Researcher: The target is a DUF951 domain-containing protein from unclassified Caldilineaceae, possibly just one domain of it: MKIHDRILVGDVVQMRKPHACGGDVWTVYRVGADIGMDCRTCGRRTMLTRRRFTHRMRRMLERGPEPPAEGQGV

The starting binder is a nanobody, numbered sequentially along its chain: QVQLQESGGGLVQAGGSLRLSCAVSGITGIIRSFYWYRQAPGKQRELVAIINYLGNPYYADSAKGRFTISRDNTKNTVYLQMDNLKPEDTAVYYCNALIGITDYWGQGTQVTVSS

Computed backbone of the complex, before any changes:
């Protein structure tokens, strides 16, 4: 994923490395200056900079719902 | 009300197969993804497999090569085919349906694999 690629609330992504619970699949809950993610395994929330998010993302598993036409996070 | 009903669990000997089903009723939208989770006694719940609306799957390492997730969009139903079952696959299996940004959970179905 490139740093300028679109990120949506509701995106479901696989990350390159699992976190402490062993899970590697996350749902994006916030797109702003940083990207907020929920672990699909344990429910832990974490925030990554956009740069770290794009670096750590292995693949998009499902694109989130399209927002209204007036705006998208970064 | 959205309801998820799992079925197909039971007792099977090691090396055997089971097919789990999870049917969704009361839906007011498109089911984006279906998820299968499992939880063994005394262990943390783990993600097993995901299938998105287009039918593209994701498998956790514990499921790769042995389990196959599929969905029937006309019946709002997800399946988990489990082959070459092992005692460590013993768990309660839960389905989850993602509709919009909301997760809906089933009650779980017991899978027991005897050695």
């Amino acid at each position: 994923m490139k740093i300028h690629d679109r990120i949506l609330v509701g995106d479901v992504v696989q990350m390159r490395k699992p976190h402490a619970c062993g899970g590697d699949v996350w749902t994006v809950y916030r797109v702003g200056a940083d990207i907020g993610m929920d672990c699909r395994t344990c429910g832990r929330r974490t925030m990554l900079t956009r740069r770290r998010f794009t670096h750590r993302m292995r693949r998009m598993l499902e694109r989130g719902p399209e927002p209204p036409a007036e705006g998208q996070g970064v | 009300q959205v309801q998820l009903q799992e079925s197909g669990g039971g007792l099977v000997q090691a090396g055997g197969s089971l097919r789990l089903s999870c049917a969704v009723s009361g839906i007011t939208g498109i089911i984006r993804s279906f998820y299968w989770y499992r939880q063994a006694p005394g262990k943390q719940r783990e993600l097993v497999a995901i299938i998105n609306y287009l039918g593209n799957p994701y498998y956790a390492d514990s499921a790769k090569g042995r389990f196959t997730i599929s969905r029937d969009n006309t019946k709002n139903t997800v399946y988990l085919q489990m082959d070459n079952l092992k005692p460590e696959d013993t768990a309660v299996y839960y389905c989850n349906a993602l509709i919009g940004i909301t997760d809906y959970w089933g009650q779980g179905t017991q899978v027991t694999v005897s050695s």

How does it sit?

Modeller: All structures and binding outcomes here are computed, not measured. The nanobody lies against the target's strands and neighbouring loops. In CDR1, its Arg32 and Ser33 engage target Glu62. In CDR2, Asn52 hydrogen-bonds to the backbone of target Leu61, while Ile50 and Tyr58 join framework Leu47 against target Val25. Binder Tyr35, Tyr37 and Asp103 gather around target Arg40, and Ile101 in CDR3 rests on target Pro65.

Researcher: The first round is N52Y. Besides bonding to target Leu61, binder Asn52 lies against target Glu62. Is the variant worth pursuing for binding?

Modeller: No, it is predicted to bind far worse. No reliable pose emerges, so the new contacts are unknown. The ring may be too large for a position so near the target strand.

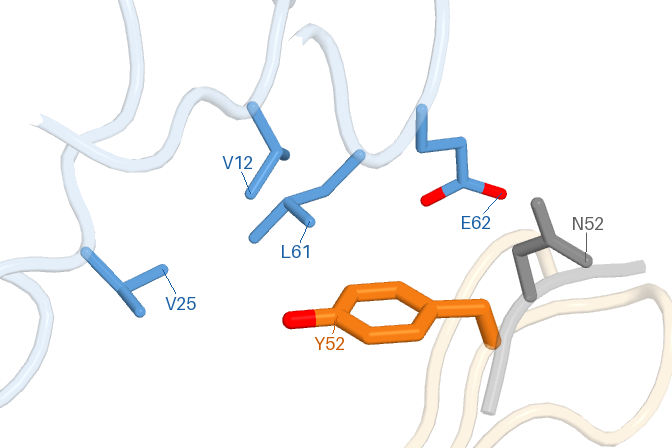
N52Y, with the old side chain in gray, the new one in orange, and target Val12, Val25, Leu61 and Glu62 in blue. Here and below, any dashes link polar atoms that lie close in one sampled model; some don't hold up in repeat predictions, and the text doesn't count them.

Researcher: Does Y53S make this a better binder? Tyr53, in CDR2, only grazes target Glu62.

Modeller: Yes, in the prediction it does, and it becomes the current lead. Ser53 hydrogen-bonds to Glu62 through both backbone and side chain. Binder Ser33 gives up its bonds to that glutamate, and Arg32 gains contact with target Gly64. The short serine probably places its hydroxyl where the tyrosine could not.

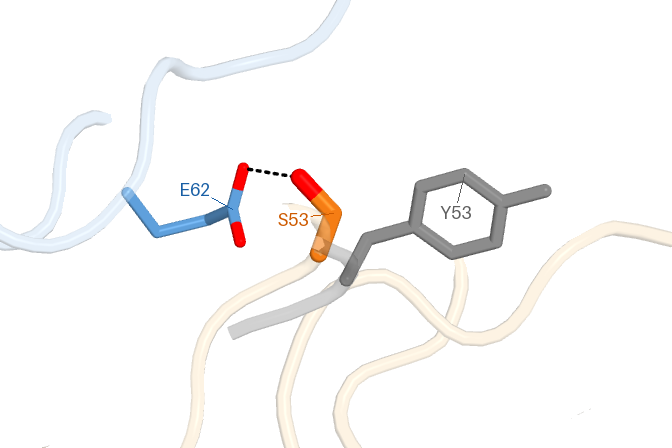
Y53S beside target Glu62.

Researcher: Binder Ile50 rests on target Val25, and Ile101 on target Pro65. Can I50P/I101F be regarded as beneficial for engagement?

Modeller: No, it is predicted to be highly detrimental, with no dependable pose. Proline could distort the binder's strand, or phenylalanine could crowd its site, but the pair doesn't separate their effects.

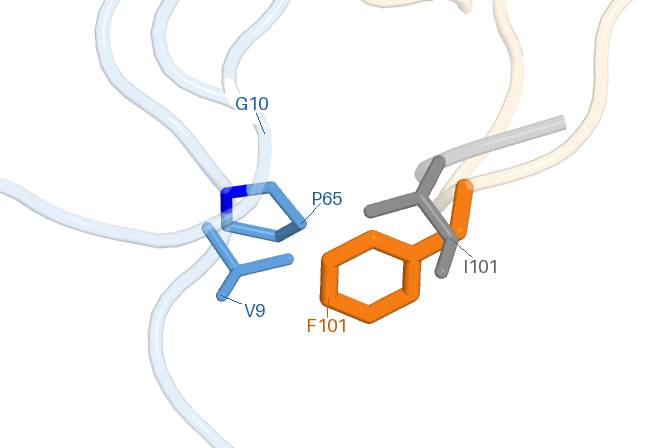
I101F near target Val9, Gly10 and Pro65.

Researcher: Pro57 in CDR2 just brushes target Arg59. Is P57I likely to gain or lose affinity?

Modeller: It is expected to lose a great deal. Isoleucine makes the same faint contact, but binder Ser53 loses its backbone bond to target Glu62. Proline restricts the backbone, so it may be holding CDR2 in shape.

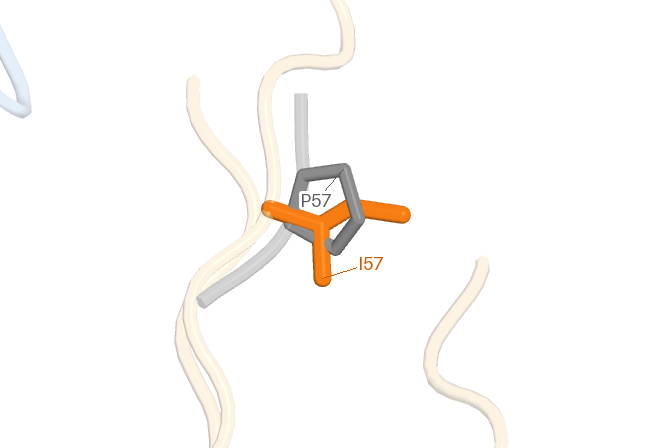
P57I, with no target residue close enough to be drawn.

Researcher: Binder Ser33 now has only slight contact with target Glu62. Is S33A an upgrade over the current lead?

Modeller: No, it's a predicted downgrade. Alanine makes no lasting contact with the target. So little is lost that the contacts don't really explain the result.

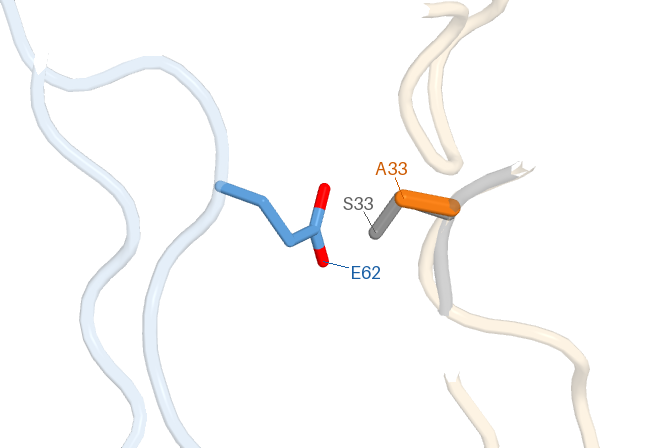
S33A near target Glu62.

Researcher: Asp103 in CDR3 forms a salt bridge with target Arg40. Is D103V worth pursuing?

Modeller: No, its predicted binding is far worse, and the pose becomes uncertain. Valine cannot balance the arginine's positive charge, which is the likely cause.

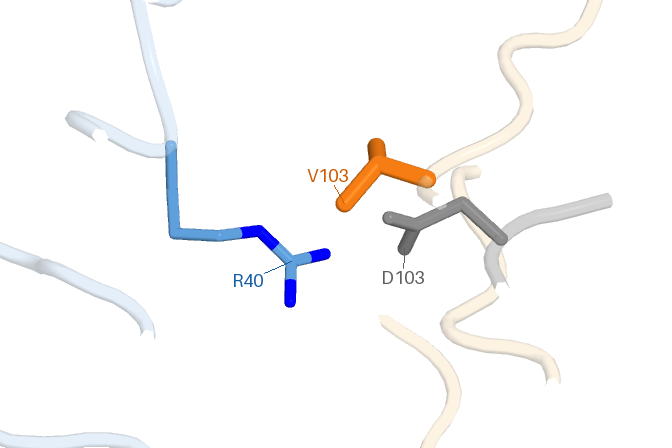
D103V beside target Arg40.

Researcher: Does I101L improve the binder? Its Ile101 sits against target Pro65.

Modeller: Yes, the prediction improves, and Leu101 joins Ser53 in the current lead. It keeps Pro65 and also reaches target Val9. Leucine branches farther from the backbone than isoleucine, which seems to suit this hydrophobic patch.

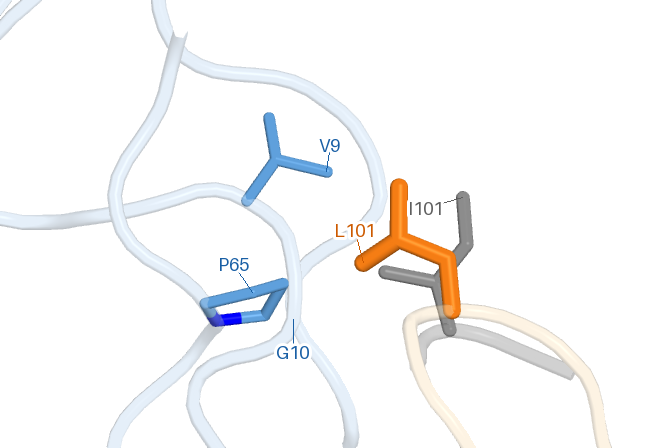
I101L with target Val9, Gly10 and Pro65.

Researcher: With Leu101 in place, binder Asp103 still pairs with target Arg40. Can D103V be considered beneficial in this setting?

Modeller: No, it is again computed to be very detrimental. This time there is a pose, with valine hardly reaching Arg40. That supports the idea that the salt bridge matters.

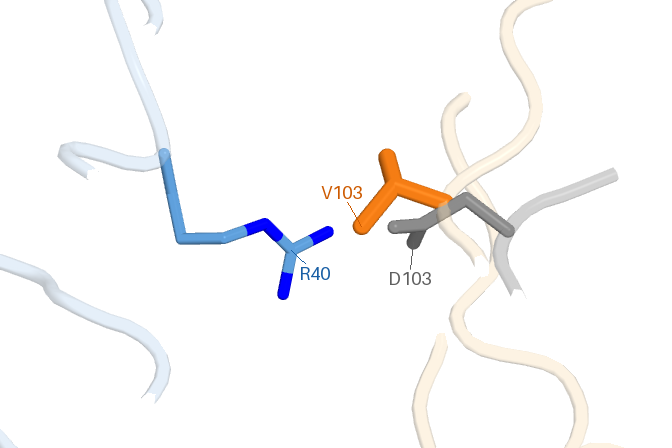
D103V and target Arg40 in the Leu101 design.

Researcher: Assess S33A on this lead too, where binder Ser33 still skims target Glu62. Does affinity rise or fall?

Modeller: It is predicted to fall. Alanine again has no stable target contact. The serine hydroxyl might support the binder's own loop, though the contacts don't establish that.

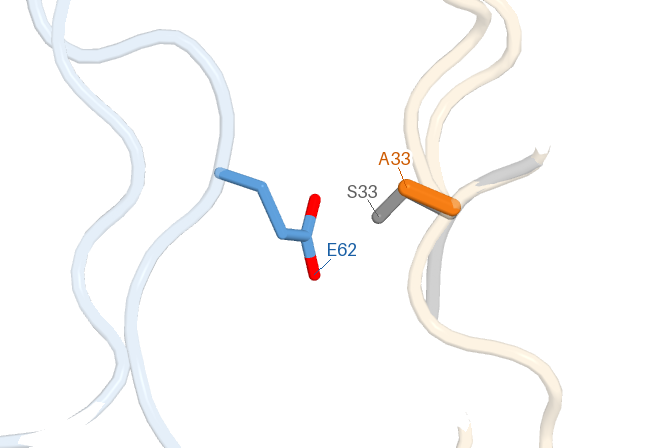
S33A and target Glu62 in the Leu101 design.

Researcher: Asn56 in CDR2 has no persistent contact with the target. Is N56L an upgrade?

Modeller: No, it's a sideways move in the prediction, so Asn56 stays. Leucine makes no persistent contact either, and presumably offers little without a surface to bury against.

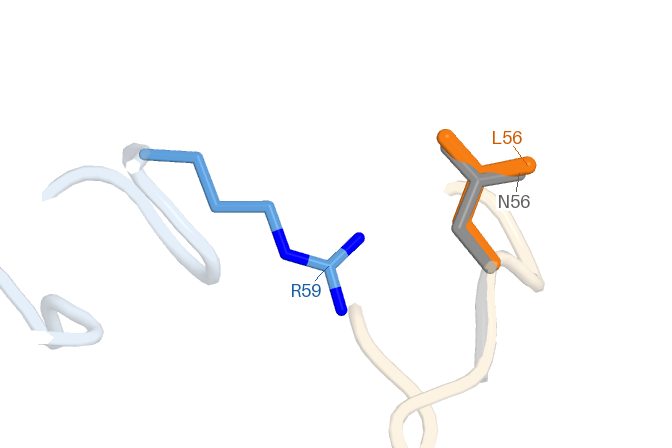
N56L near target Arg59.

Researcher: Binder Asn52 still bonds to the backbone of target Leu61 and lies against Glu62. Is N52D worth pursuing?

Modeller: No, it is expected to bind far worse. Aspartate only grazes those residues, and new hydrogen bonds from binder Ser33 to target Glu62 and binder Tyr35 to target Arg40 don't compensate. It resembles asparagine in size, so the likely trouble is a negative charge beside Glu62 and a backbone it cannot donate a hydrogen bond to.

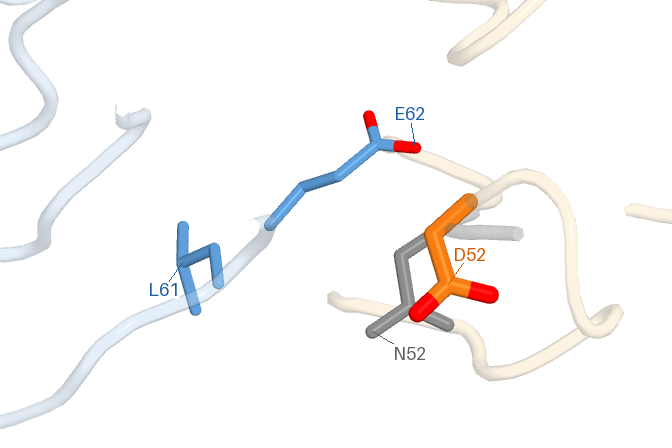
N52D beside target Leu61 and Glu62.

Researcher: Does N52H, replacing that same asparagine against target Leu61 and Glu62, make a better binder?

Modeller: No, the model makes it a much worse one. Yet histidine keeps the bond to the Leu61 backbone, lies against both residues and adds a hydrogen bond to Glu62. The contacts don't explain the loss, though a ring may be awkward here, as suspected for tyrosine.

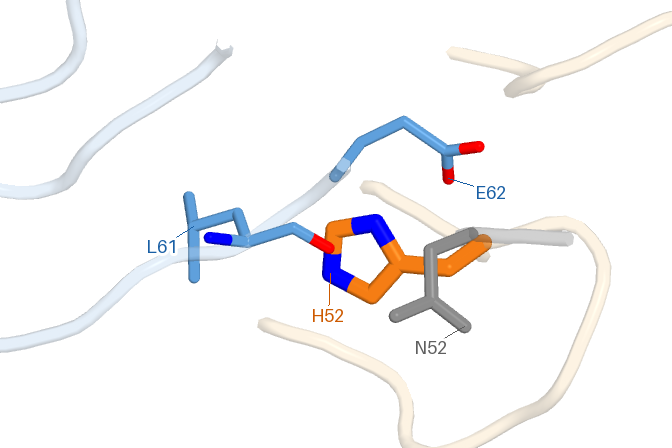
N52H beside target Leu61 and Glu62.

Researcher: Binder Arg32 bonds to the backbone of target Gly10 and Arg63 and lies along Glu62, Gly64 and Pro65. Binder Tyr58 covers target Gln14, Val25 and Leu61 and hydrogen-bonds to Asp24. Would R32E/Y58G be beneficial?

Modeller: No, it is predicted to be severely detrimental, and no trustworthy pose remains. One change puts an acid near Glu62 and the other removes a broad aromatic surface. Either or both could be responsible.

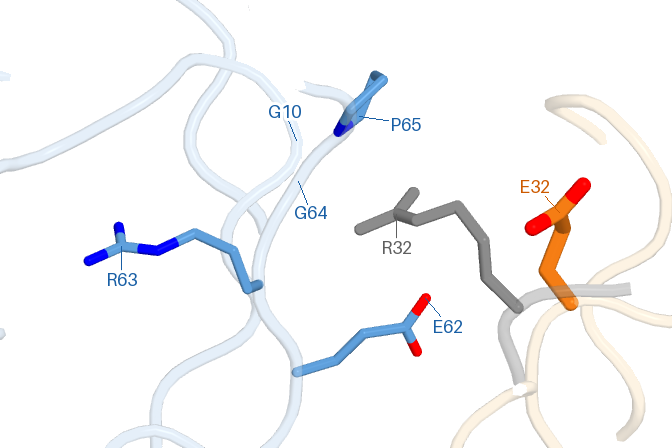
R32E near target Gly10, Glu62, Arg63, Gly64 and Pro65.

Researcher: Assess Y58G alone, which replaces the tyrosine over target Gln14, Asp24, Val25 and Leu61.

Modeller: It is likely to lose affinity, though less than the pair. Glycine leaves just a faint contact with target Arg59. Binder Ile50 shifts from Val25 to Leu61, and framework Arg45 bonds to the backbone of target Thr41. That rearrangement apparently cannot replace the ring and its hydroxyl.

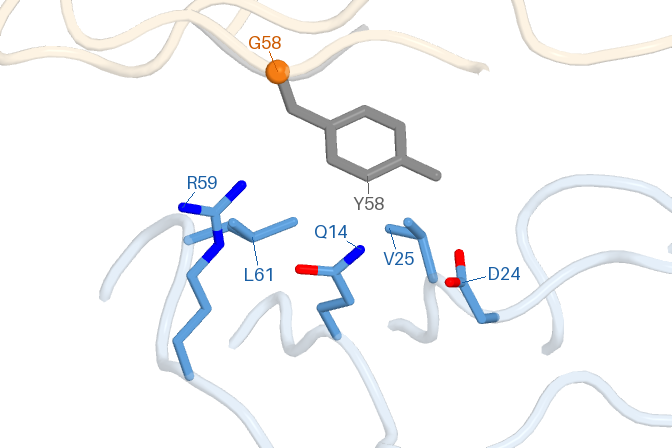
Y58G with target Gln14, Asp24, Val25, Arg59 and Leu61.

Researcher: Binder Asn52 holds the backbone of target Leu61, and Ser53 hydrogen-bonds to target Glu62. Is N52D/S53R an upgrade?

Modeller: No, it's a large predicted downgrade. Both new residues lose those bonds and keep only marginal contact. Elsewhere, binder Arg32 gains a salt bridge and Ser33 a hydrogen bond with Glu62, and Arg45 bonds to the backbone of target Thr41. N52D is already very costly alone, so we can say only that arginine doesn't rescue it.

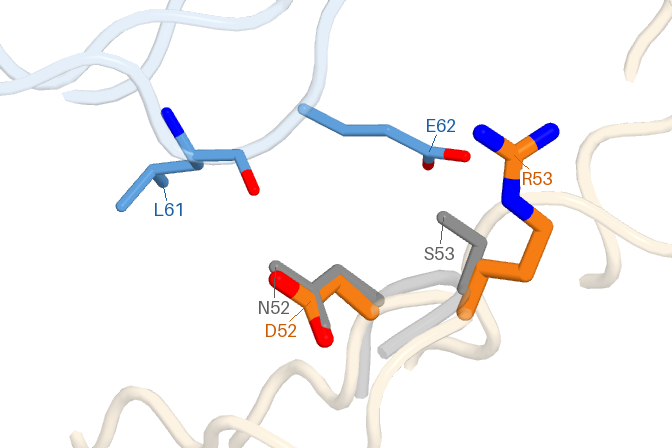
N52D/S53R beside target Leu61 and Glu62.

Researcher: Is R32G worth pursuing? Binder Arg32 bonds to the backbone of target Gly10 and Arg63 and runs along Glu62, Gly64 and Pro65.

Modeller: No, it is computed to bind worse. Glycine retains only a trace of contact with Glu62. A long, positive side chain probably helps span this stretch of the target.

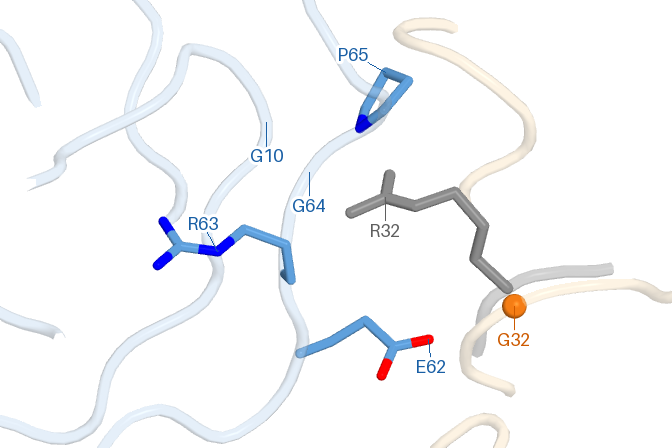
R32G near target Gly10, Glu62, Arg63, Gly64 and Pro65.

Researcher: Does N52W/S53Y make a better binder? It replaces the asparagine bonded to target Leu61 and the serine bonded to target Glu62.

Modeller: No, a far worse one by prediction. Trp52 lies against Leu61 and Glu62 and hydrogen-bonds to the latter, but loses the backbone bond. Tyr53 makes no lasting contact, while binder Arg32 gains a salt bridge to Glu62. Both changes may contribute, since the earlier rounds disfavor rings at 52 and tyrosine at 53.

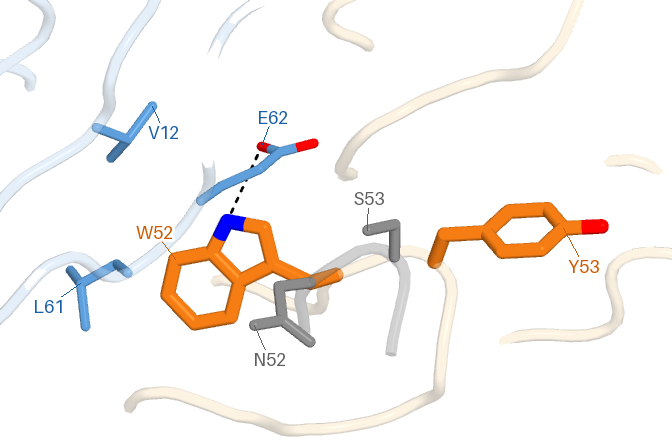
N52W/S53Y with target Val12, Leu61 and Glu62.

Researcher: Binder Arg32 reaches target Gly10 and Glu62 through Pro65, and Asn52 contacts Leu61 and Glu62. Can R32K/N52A be regarded as beneficial?

Modeller: Yes, it is predicted to be beneficial and becomes the current lead. Lys32 forms a salt bridge with Glu62 and keeps the bond to the Arg63 backbone, giving up Gly10, Gly64 and Pro65. Ala52 simply rests on Leu61. Binder Leu54 now settles against target Met60 and Leu61, with a backbone-to-backbone hydrogen bond to Leu61. The small alanine may let CDR2 approach more closely, which would fit the poor results with rings, but neither change can be credited alone.

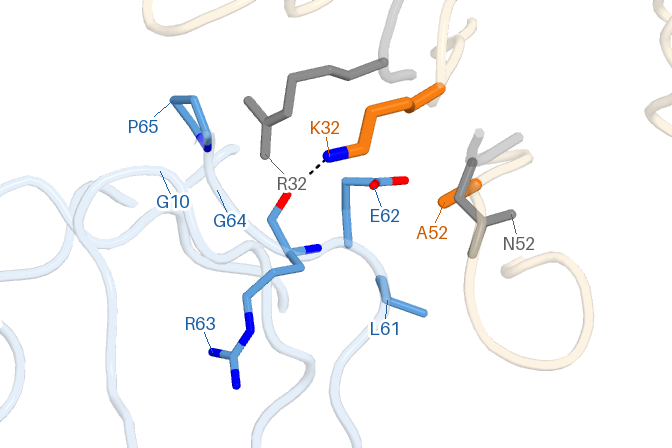
R32K/N52A with target Gly10, Leu61, Glu62, Arg63, Gly64 and Pro65.

Researcher: Which design is best overall?

Modeller: That one, R32K/N52A/Y53S/I101L. It has a confidently modelled interface and is predicted to bind far better than the start. Its sequence is: QVQLQESGGGLVQAGGSLRLSCAVSGITGIIKSFYWYRQAPGKQRELVAIIASLGNPYYADSAKGRFTISRDNTKNTVYLQMDNLKPEDTAVYYCNALIGLTDYWGQGTQVTVSS

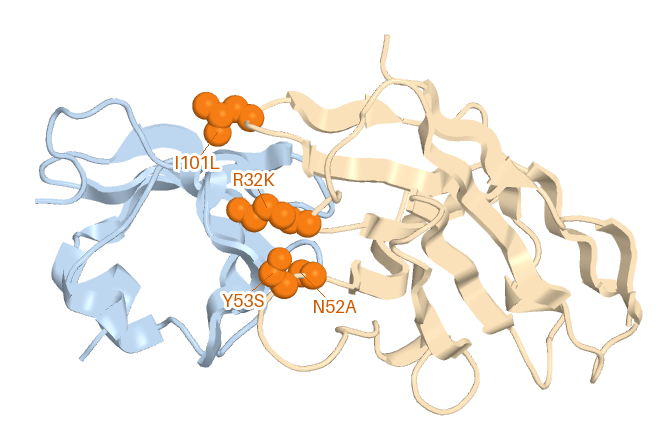
The final complex, with the target in pale blue, the binder in pale orange and the side chains that differ from the start as orange spheres.

Researcher: What does this target want from a binder?

Modeller: The predictions favor a close fit to the target strand from Arg59 to Arg63. For the binder, that means a long, positive residue at 32, serine at 53 for Glu62, a small neutral residue at 52, and backbone bonds from Leu54 and Asn56 to the strand.

Target Arg40 favors an acid at binder position 103, surrounded by Tyr35, Tyr37 and Asn96. Target Val25 is covered by binder Leu47, Ile50 and Tyr58, whose hydroxyl also reaches Asp24. The target's Val9 and Pro65 patch prefers leucine to isoleucine at 101.

The predictions argue against rings or a negative charge at 52, glycine at 32 or 58, and valine at 103. They also favor keeping Ser33 and Pro57, even though neither makes much contact with the target.